# An antibody Fv against a Vibrio YqcC-like protein

The starting design was an antibody Fv that lay across a loop and neighboring helices of its target, a YqcC-like domain-containing protein from Vibrio.

Target sequence: MTNTSTLTGLLRQLELELKRLGWWDEIPPEPALLQSEMPFAVDTLAPQQWLQWIFIARIQQMMAQGASLPKGFLLTPYFEEAWKEQRDTQTLLSILRTIDEVSQ

Starting design: VH: QVQLVQSGAEVKKPGSSVKVSCKASGYTSLLYIISWVRQAPGQGLEYLGYILIVVGETNYNEKFKGRVTITADKSTSTAYMELSSLRSEDTAVYYCARHSLKRGEARSLEVWGQGTMVTVSS VL: DVVMTQSPLSLPVTLGQPASISCRSSQSLLNFFGNYSLNWFQQRPGQSPRRLIYKASTRASGVPDRFSGSGSGTDFTLKISRVEAEDVGVYYCMQGTQLPFTFGQGTKLEIK

The two are predicted to dock like this:
Amino acid sequence: MTNTSTLTGLLRQLELELKRLGWWDEIPPEPALLQSEMPFAVDTLAPQQWLQWIFIARIQQMMAQGASLPKGFLLTPYFEEAWKEQRDTQTLLSILRTIDEVSQ
Amino acid sequence: QVQLVQSGAEVKKPGSSVKVSCKASGYTSLLYIISWVRQAPGQGLEYLGYILIVVGETNYNEKFKGRVTITADKSTSTAYMELSSLRSEDTAVYYCARHSLKRGEARSLEVWGQGTMVTVSS
Amino acid sequence: DVVMTQSPLSLPVTLGQPASISCRSSQSLLNFFGNYSLNWFQQRPGQSPRRLIYKASTRASGVPDRFSGSGSGTDFTLKISRVEAEDVGVYYCMQGTQLPFTFGQGTKLEIK
């Protein structure tokens, strides 16, 4: 069961950390790139682009509409592997682990 | 050098299930997608679905939804395809294939396994 | 589902002569990046499929330059400039623009 206020706080932390790393964009990707049917949009988006423009955006939209929040997120394994050669991602990964844990 | 090695041939009775394995070797990353494709004797190729190994996320051809299950064990870099409620028309060679790893090219089946013959007969 | 139609289905060719295989899709194969998600595979007798061409015209690594792909929109062609004995097999096109991926019926190439 996912707690809405807990998830809201975690999404805010995620946004702030993406901004600290310079990975929060003001201009969205081309709309067609957001339409990928592949997991994590691996064919069109970088990992941080997927977090900002797909994951965070979708969850915020669901909360604004009063929809049931999804549970059973499994985010961390993808981002650990995708960022394994990136420096300074430990805080991001910690936030993602917490999201995965609280959504179970 | 990337290789996909599949499990051996299977003979099954109608109504049973089969589970085929596909072990990937030669990779340095778990960020790859494995698709399953089958080929009935003397026939063309038919797409079943895929799995993203690192997280286990799947997509199935709607024609097979409800009968096909694709799973993975990332600790052994192995994907599995299970087909249930077998019928004689499910007799085919089942292939696994890895998608291209390059962004913009991930809609292509770059590396193929050797195939697994599954025979369904009473 | 996107329907892929190949012609011819049987292609006897004299050794050393050119061969041409057509593939037509029921809708455009233009992808997000402005290229075509059209693939060509070769299946030699008793073997697994092997990728020859992707993005309609890009030759896969290790594929001889006598193989070439062309086309756009819904109409695509695989050409073999000079057929060799090792080219015997079945050739398939596949679209990757929409899931599920779909294949043409196959073209059996034989030396006559």

Structures and outcomes alike came from computation, not from an assay. Binder residues are marked HC (heavy chain) or LC (light chain), and unmarked residues belong to the target. Numbering is sequential along each chain.

HC CDR-H1 met the target at Y78, E81, A82 and K84, while CDR-H2 covered M38 to F40, P77 and Y78. CDR-H3 ran along D43 to A46, and LC CDR-L1 rested against A32, L33, D43 and T44. Each mutant was made from, and compared with, the best design so far, called the template.

## The heavy-chain loops

The first mutant changed R to Q at HC position 103, where arginine had lain along target D43, T44, L45 and A46. The substitution was expected to weaken the complex. Glutamine made a hydrogen bond to the T44 backbone but lost the packing, which suggested that one polar contact could not replace a long side chain's coverage.

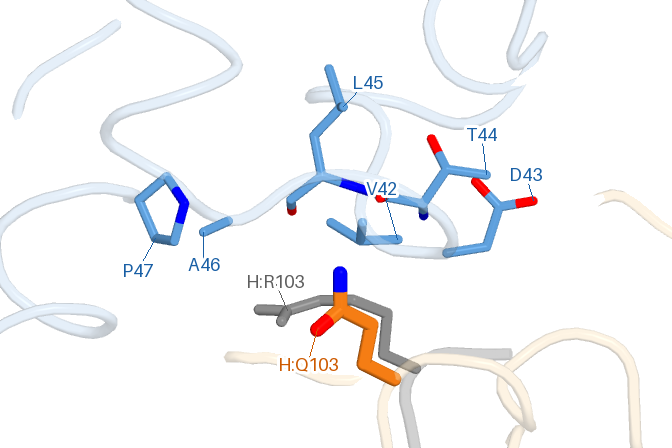
R to Q at HC position 103 is shown beside target D43 to A46, with the old side chain gray, the new one orange and target residues blue. The close-ups each come from a single predicted structure, whose polar contacts are dashed; the text follows the consensus of the predictions, so the two can differ.

The next mutant combined S to R at HC position 29, L to H at HC 31 and R to N at HC 107. The serine had hydrogen-bonded to E81, the leucine had touched Y78, E81 and A82, and the arginine had formed a salt bridge with D43. The predicted effect on binding was strongly unfavorable. No reliable pose emerged, and the loss could not be assigned to one substitution.

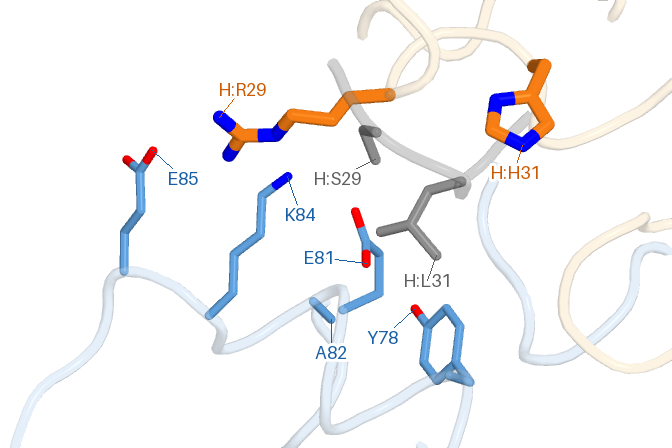
L to H at HC 31 and S to R at HC 29 are laid onto the template's pose near target Y78, E81 and A82.

V to N at HC position 54 replaced a valine that sat against P77 and Y78. The template was predicted to remain by far the better binder. The new contacts were uncertain, but a polar amide probably suited the proline and tyrosine rings poorly, since burying it would cost hydrogen bonds to water.

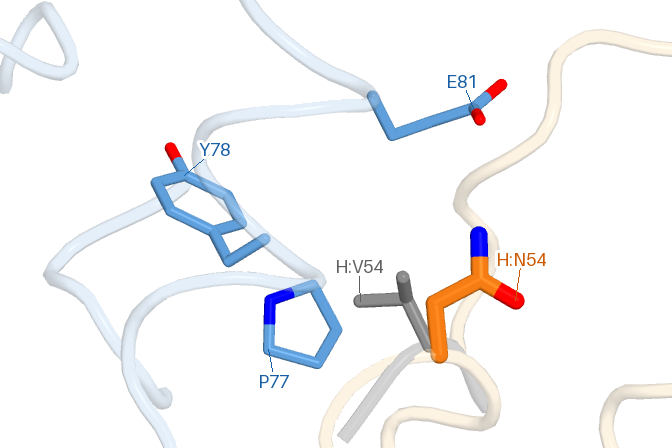
V to N at HC 54 is laid onto the template's pose beside target P77, Y78 and E81.

Another mutant carried L to H at HC position 30, L to A at HC 31 and H to W at HC 99. HC L30 had held E81 by packing and a backbone hydrogen bond, HC L31 had touched Y78, E81 and A82, and HC H99 had grazed M38. Modelled binding was severely impaired. The complex could not be placed confidently, leaving lost leucine packing and crowding by tryptophan as untested explanations.

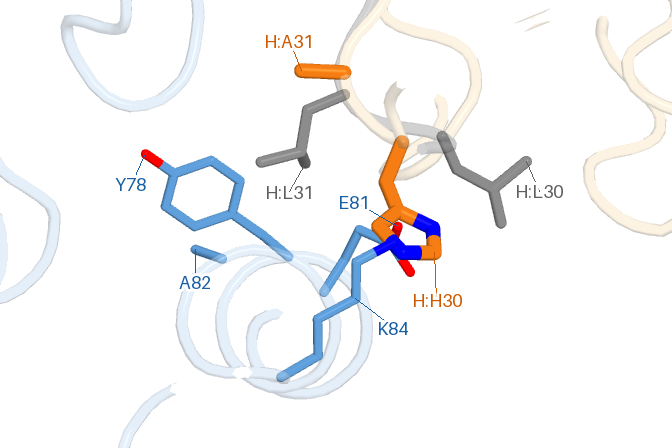
L to A at HC 31 and L to H at HC 30 are laid onto the template's pose near target Y78, E81 and A82.

Tyrosines then entered together: I to Y at HC position 33, L to Y at HC 52 and E to Y at HC 57. The isoleucine had lightly brushed M38, P39 and V42, the leucine had covered P39 and F40, and the glutamate had touched P39. The set was expected to weaken the complex greatly. Three large rings may have overfilled the space around P39, though no dependable structure confirmed this.

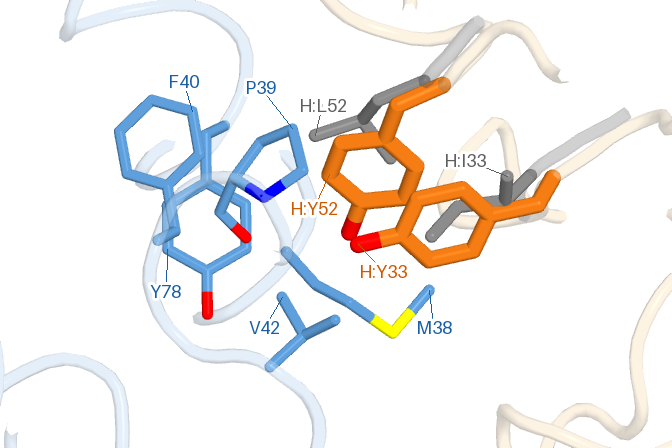
L to Y at HC 52 and I to Y at HC 33 appear with target M38, P39, F40 and V42.

R to H at HC position 103 again replaced the arginine spanning D43 to A46. The computed effect was unfavorable for binding. Histidine's placement was uncertain, but like glutamine it may have been too short to cover this stretch.

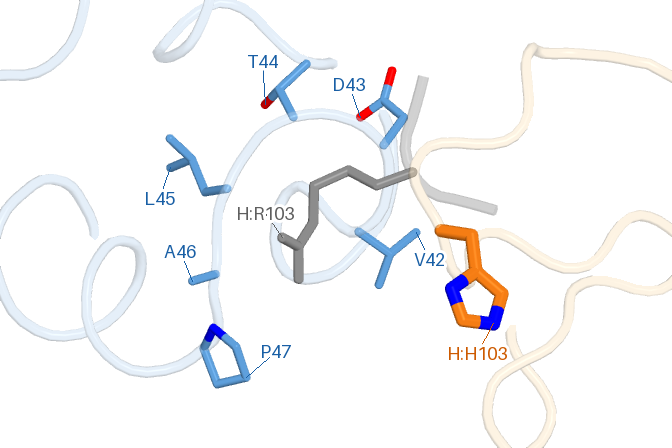
R to H at HC 103 is laid onto the template's pose along target D43 to A46.

R to D at HC position 107 reversed the charge of the residue paired with D43. The template was predicted to stay the better binder. No trustworthy pose was obtained, although repulsion between two carboxylates, where a salt bridge had been, was a likely cause.

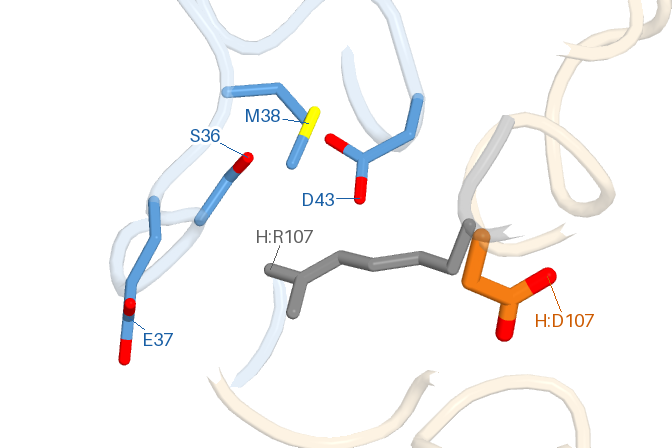
R to D at HC 107 is shown with target E37, M38 and D43.

## Both chains around the target loop

With the starting design still the template, a mutant combined L to I at HC position 31, L to P at HC 101 and F to Y at LC 32. HC L31 had touched Y78, E81 and A82, HC L101 had made no lasting contact, and LC F32 had met A32, L33 and T44. Predicted binding was greatly improved, and this mutant became the template.

HC I31 kept the same partners, HC P101 made no steady contact, and LC Y32 lay against A32, Q35, S36 and T44. HC R107 gained a salt bridge to E37, while HC S29 lost its hydrogen bond to E81. The tyrosine hydroxyl may have suited its polar surroundings, and proline may have stiffened CDR-H3, but no substitution was tested alone.

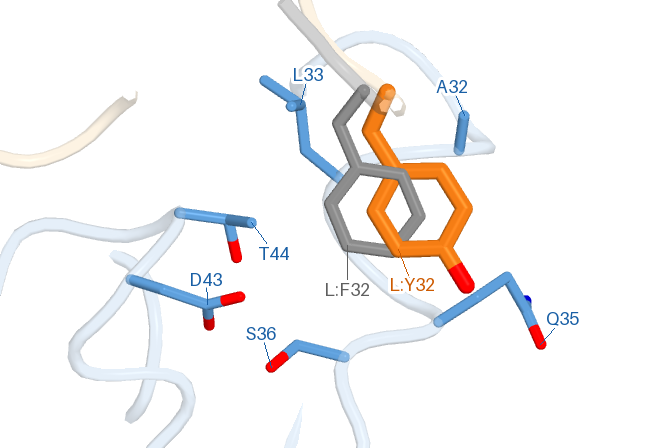
F to Y at LC 32 appears among target A32, L33, Q35, S36 and T44.

The new template received T to V at HC position 28, L to G at HC 30 and R to N at HC 103. The threonine had made a backbone hydrogen bond to K84, the leucine had held E81, and the arginine had spanned D43 to A46. These substitutions were expected to weaken the complex greatly. The pose was unresolved, but glycine's flexibility and asparagine's short reach could both have contributed.

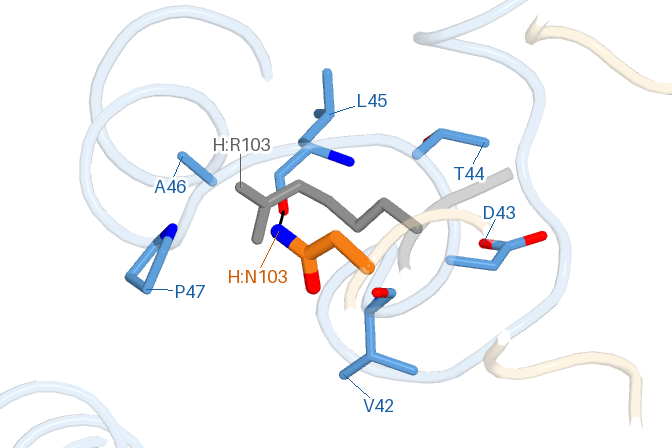
R to N at HC 103 is shown along target V42 to P47.

Next came Y to N at HC position 50, R to I at HC 103 and G to E at HC 104. The tyrosine had touched P39, the arginine had covered D43 to A46, and the glycine had bonded to D43 backbone to backbone. The predicted effect on binding was unfavorable.

HC N50 only skimmed M38 and P39, HC I103 reached just D43 and T44, and HC E104 had no stable partner. The E37 salt bridge and some LC CDR-L1 packing also disappeared. New contacts from HC I33 to V42, HC N59 to the E37 backbone and LC L99 to M38 apparently did not compensate.

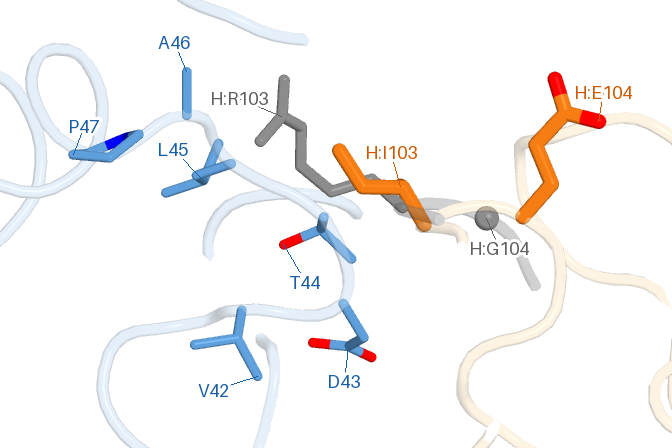
R to I at HC 103 and G to E at HC 104 appear beside target D43 to A46.

A further mutant made L to Q at HC position 30, I to D at HC 33 and R to L at HC 107. The leucine had held E81, the isoleucine had touched M38, and the arginine had bridged E37 and D43 while resting on M38. The template was predicted to be much the better binder. No reliable geometry emerged, but adding a negative charge and removing a positive one plausibly disagreed with this acidic loop.

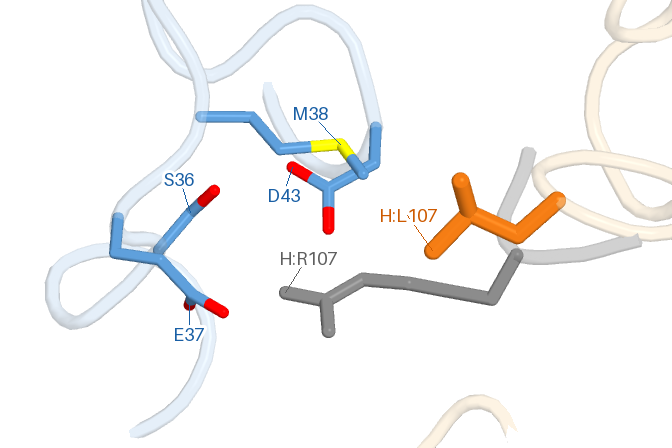
R to L at HC 107 is laid onto the template's pose near target E37, M38 and D43.

Two reversions, I to L at HC position 31 and Y to F at LC 32, accompanied A to I at HC 106. The isoleucine had contacted Y78, E81 and A82, the tyrosine A32, Q35, S36 and T44, and the alanine D43. Computed binding was severely impaired.

HC L31 kept the same partners, LC F32 lacked the Q35 contact, and HC I106 spread over M38, V42 and D43, while HC I33 lost M38. HC P101 was thus not enough to sustain the earlier gain here, but the reversions could not be separated from the added bulk at HC 106.

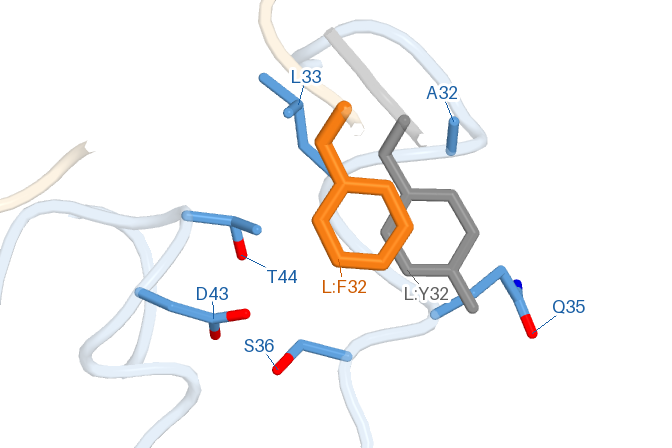
Y to F at LC 32 is shown with target A32, Q35, S36 and T44.

F to H at LC position 33 exchanged a ring that lay against target L33 and T44. It was expected to leave the strength of the complex about unchanged, and the template was kept. Histidine preserved the packing and added a hydrogen bond to the D43 backbone, a gain perhaps offset by the cost of burying a more polar ring.

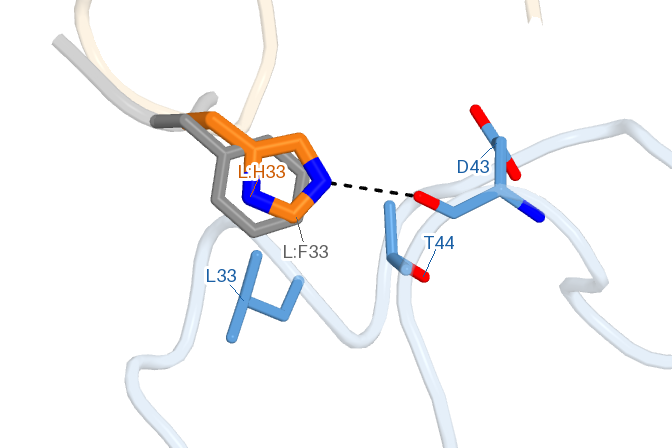
F to H at LC 33 appears beside target L33, D43 and T44.

Another mutant joined R to Y at HC position 103 with Y to I at LC 32 and F to Y at LC 101. The arginine had covered D43 to A46, the tyrosine had met A32, Q35, S36 and T44, and the phenylalanine had grazed M38. The modelled effect was unfavorable for binding.

HC Y103 retained arginine's packing partners and LC Y101 remained marginal, while LC I32 touched A32, L33 and T44. HC S29 regained its bond to E81, but E37 lost both its salt bridge and a contact with LC L99. A looser hold on Q35 to E37 was one plausible cause.

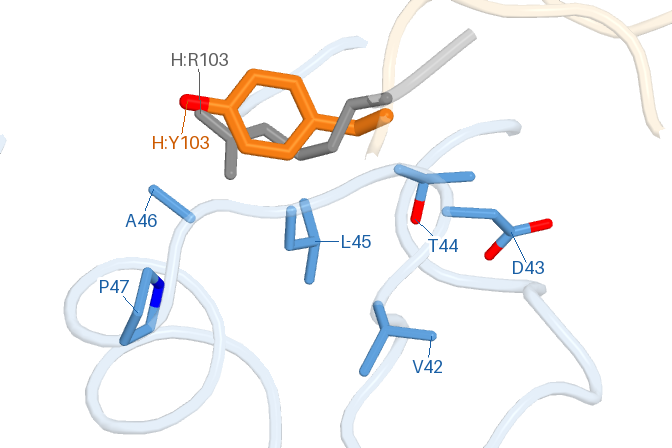
R to Y at HC 103 is shown along target D43 to A46.

## Around M38 and P39, and the flanking contacts

The following mutant combined L to H at HC position 30, E to K at HC 57 and R to K at HC 103. The old residues had contacted E81, P39 and the D43 to A46 stretch, respectively. The template was predicted to be the far better binder. With the pose uncertain, contacts offered no explanation, although keeping a positive charge at HC 103 did not rescue this combination.

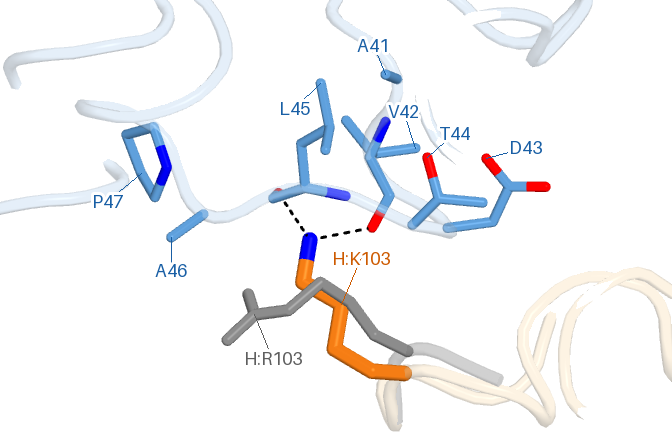
R to K at HC 103 appears with target A41 to P47.

I to F at HC position 33 replaced an isoleucine that rested on M38. Predicted binding was improved, and the mutant became the template. Phenylalanine reached M38, P39 and V42, and HC I31 also gained contact with V42. The larger nonpolar ring probably filled this hydrophobic patch more fully. The similarly sized tyrosine had been tried here only alongside two other substitutions, so its own effect remained unknown.

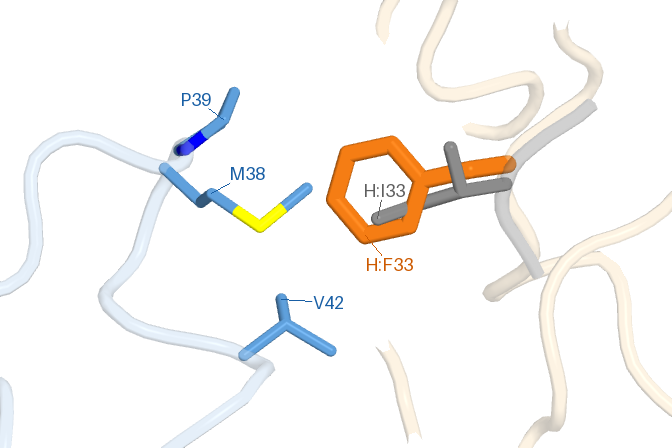
I to F at HC 33 is shown against target M38, P39 and V42.

On this template, Y to R at HC position 50 replaced a ring lying on M38 and P39. The substitution was expected to weaken the complex. Arginine only brushed E37, M38 and P39, while HC I31 lost V42 and LC Y32 lost its S36 contact and a hydrogen bond to the Q35 backbone. A flat ring seemed to support the loop better than a flexible, charged chain.

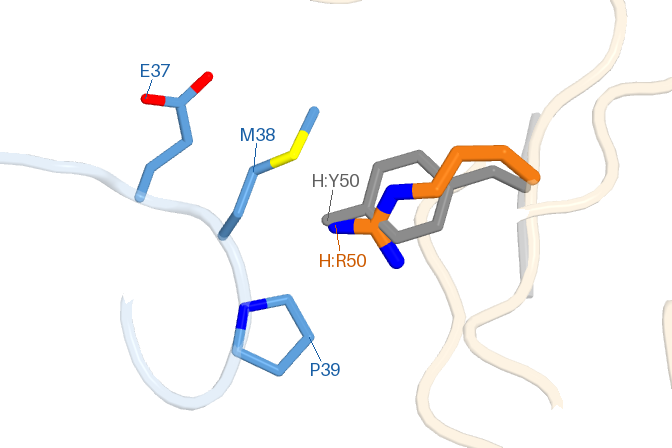
Y to R at HC 50 appears beside target E37, M38 and P39.

F to L at HC position 33 was then combined with Y to F at LC 32 and N to G at LC 35. HC F33 had covered M38, P39 and V42, and LC N35 had lacked a steady partner. LC Y32 had touched A32, S36 and T44 and hydrogen-bonded to E37 and the Q35 backbone. Modelled binding was severely impaired.

HC L33 reached only M38, and LC F32 added target L33 but made neither hydrogen bond. HC P101 met V42 in place of HC I31, and both the E37 salt bridge and a bond from HC R103 to the L45 backbone vanished. Reduced packing and the missing hydroxyl probably both mattered, though the glycine could not be excluded.

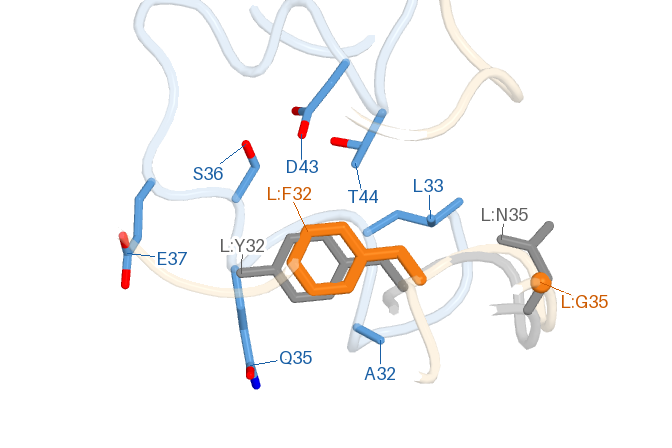
Y to F at LC 32 and N to G at LC 35 are shown near target A32, Q35, S36, E37 and T44.

## The whole interface

The best design carried L to I at HC position 31, I to F at HC 33, L to P at HC 101 and F to Y at LC 32. It was predicted to bind far better than the starting design, through a confidently modelled interface.

Final design: VH: QVQLVQSGAEVKKPGSSVKVSCKASGYTSLIYFISWVRQAPGQGLEYLGYILIVVGETNYNEKFKGRVTITADKSTSTAYMELSSLRSEDTAVYYCARHSPKRGEARSLEVWGQGTMVTVSS VL: DVVMTQSPLSLPVTLGQPASISCRSSQSLLNYFGNYSLNWFQQRPGQSPRRLIYKASTRASGVPDRFSGSGSGTDFTLKISRVEAEDVGVYYCMQGTQLPFTFGQGTKLEIK

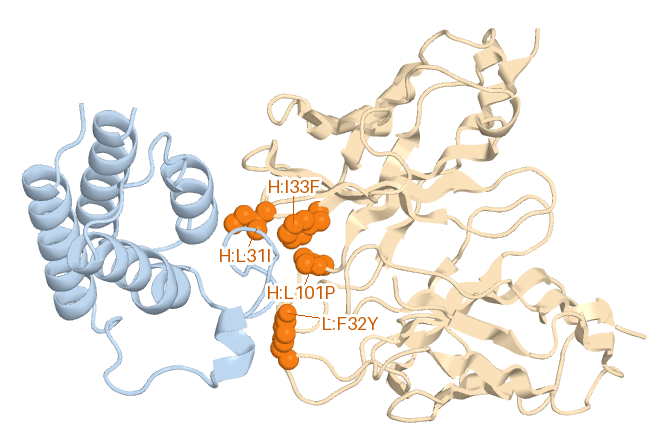
The whole final complex is shown with the target pale blue, the binder pale orange and side chains that differ from the start as orange spheres.

The predictions favored nonpolar cover for the target's M38, P39 and V42, with aromatic rings at HC 33 and HC 50, each supported by a single substitution. Near Y78 and E81, they favored valine over a polar amide at HC 54. The best design also had aliphatic residues at HC 30 and HC 31, although these were varied only in combination.

Along the loop's polar residues, the predictions favored arginine at HC 107 to pair with E37 and D43, and arginine at HC 103 to span D43 to A46. Tyrosine at LC 32, proline at HC 101 and small residues at HC 104 and HC 106 were supported only by combined mutants, while LC 33 accepted either phenylalanine or histidine. The clearest things to avoid were asparagine at HC 54, a negative charge at HC 107, shorter side chains at HC 103 and arginine in place of the ring at HC 50.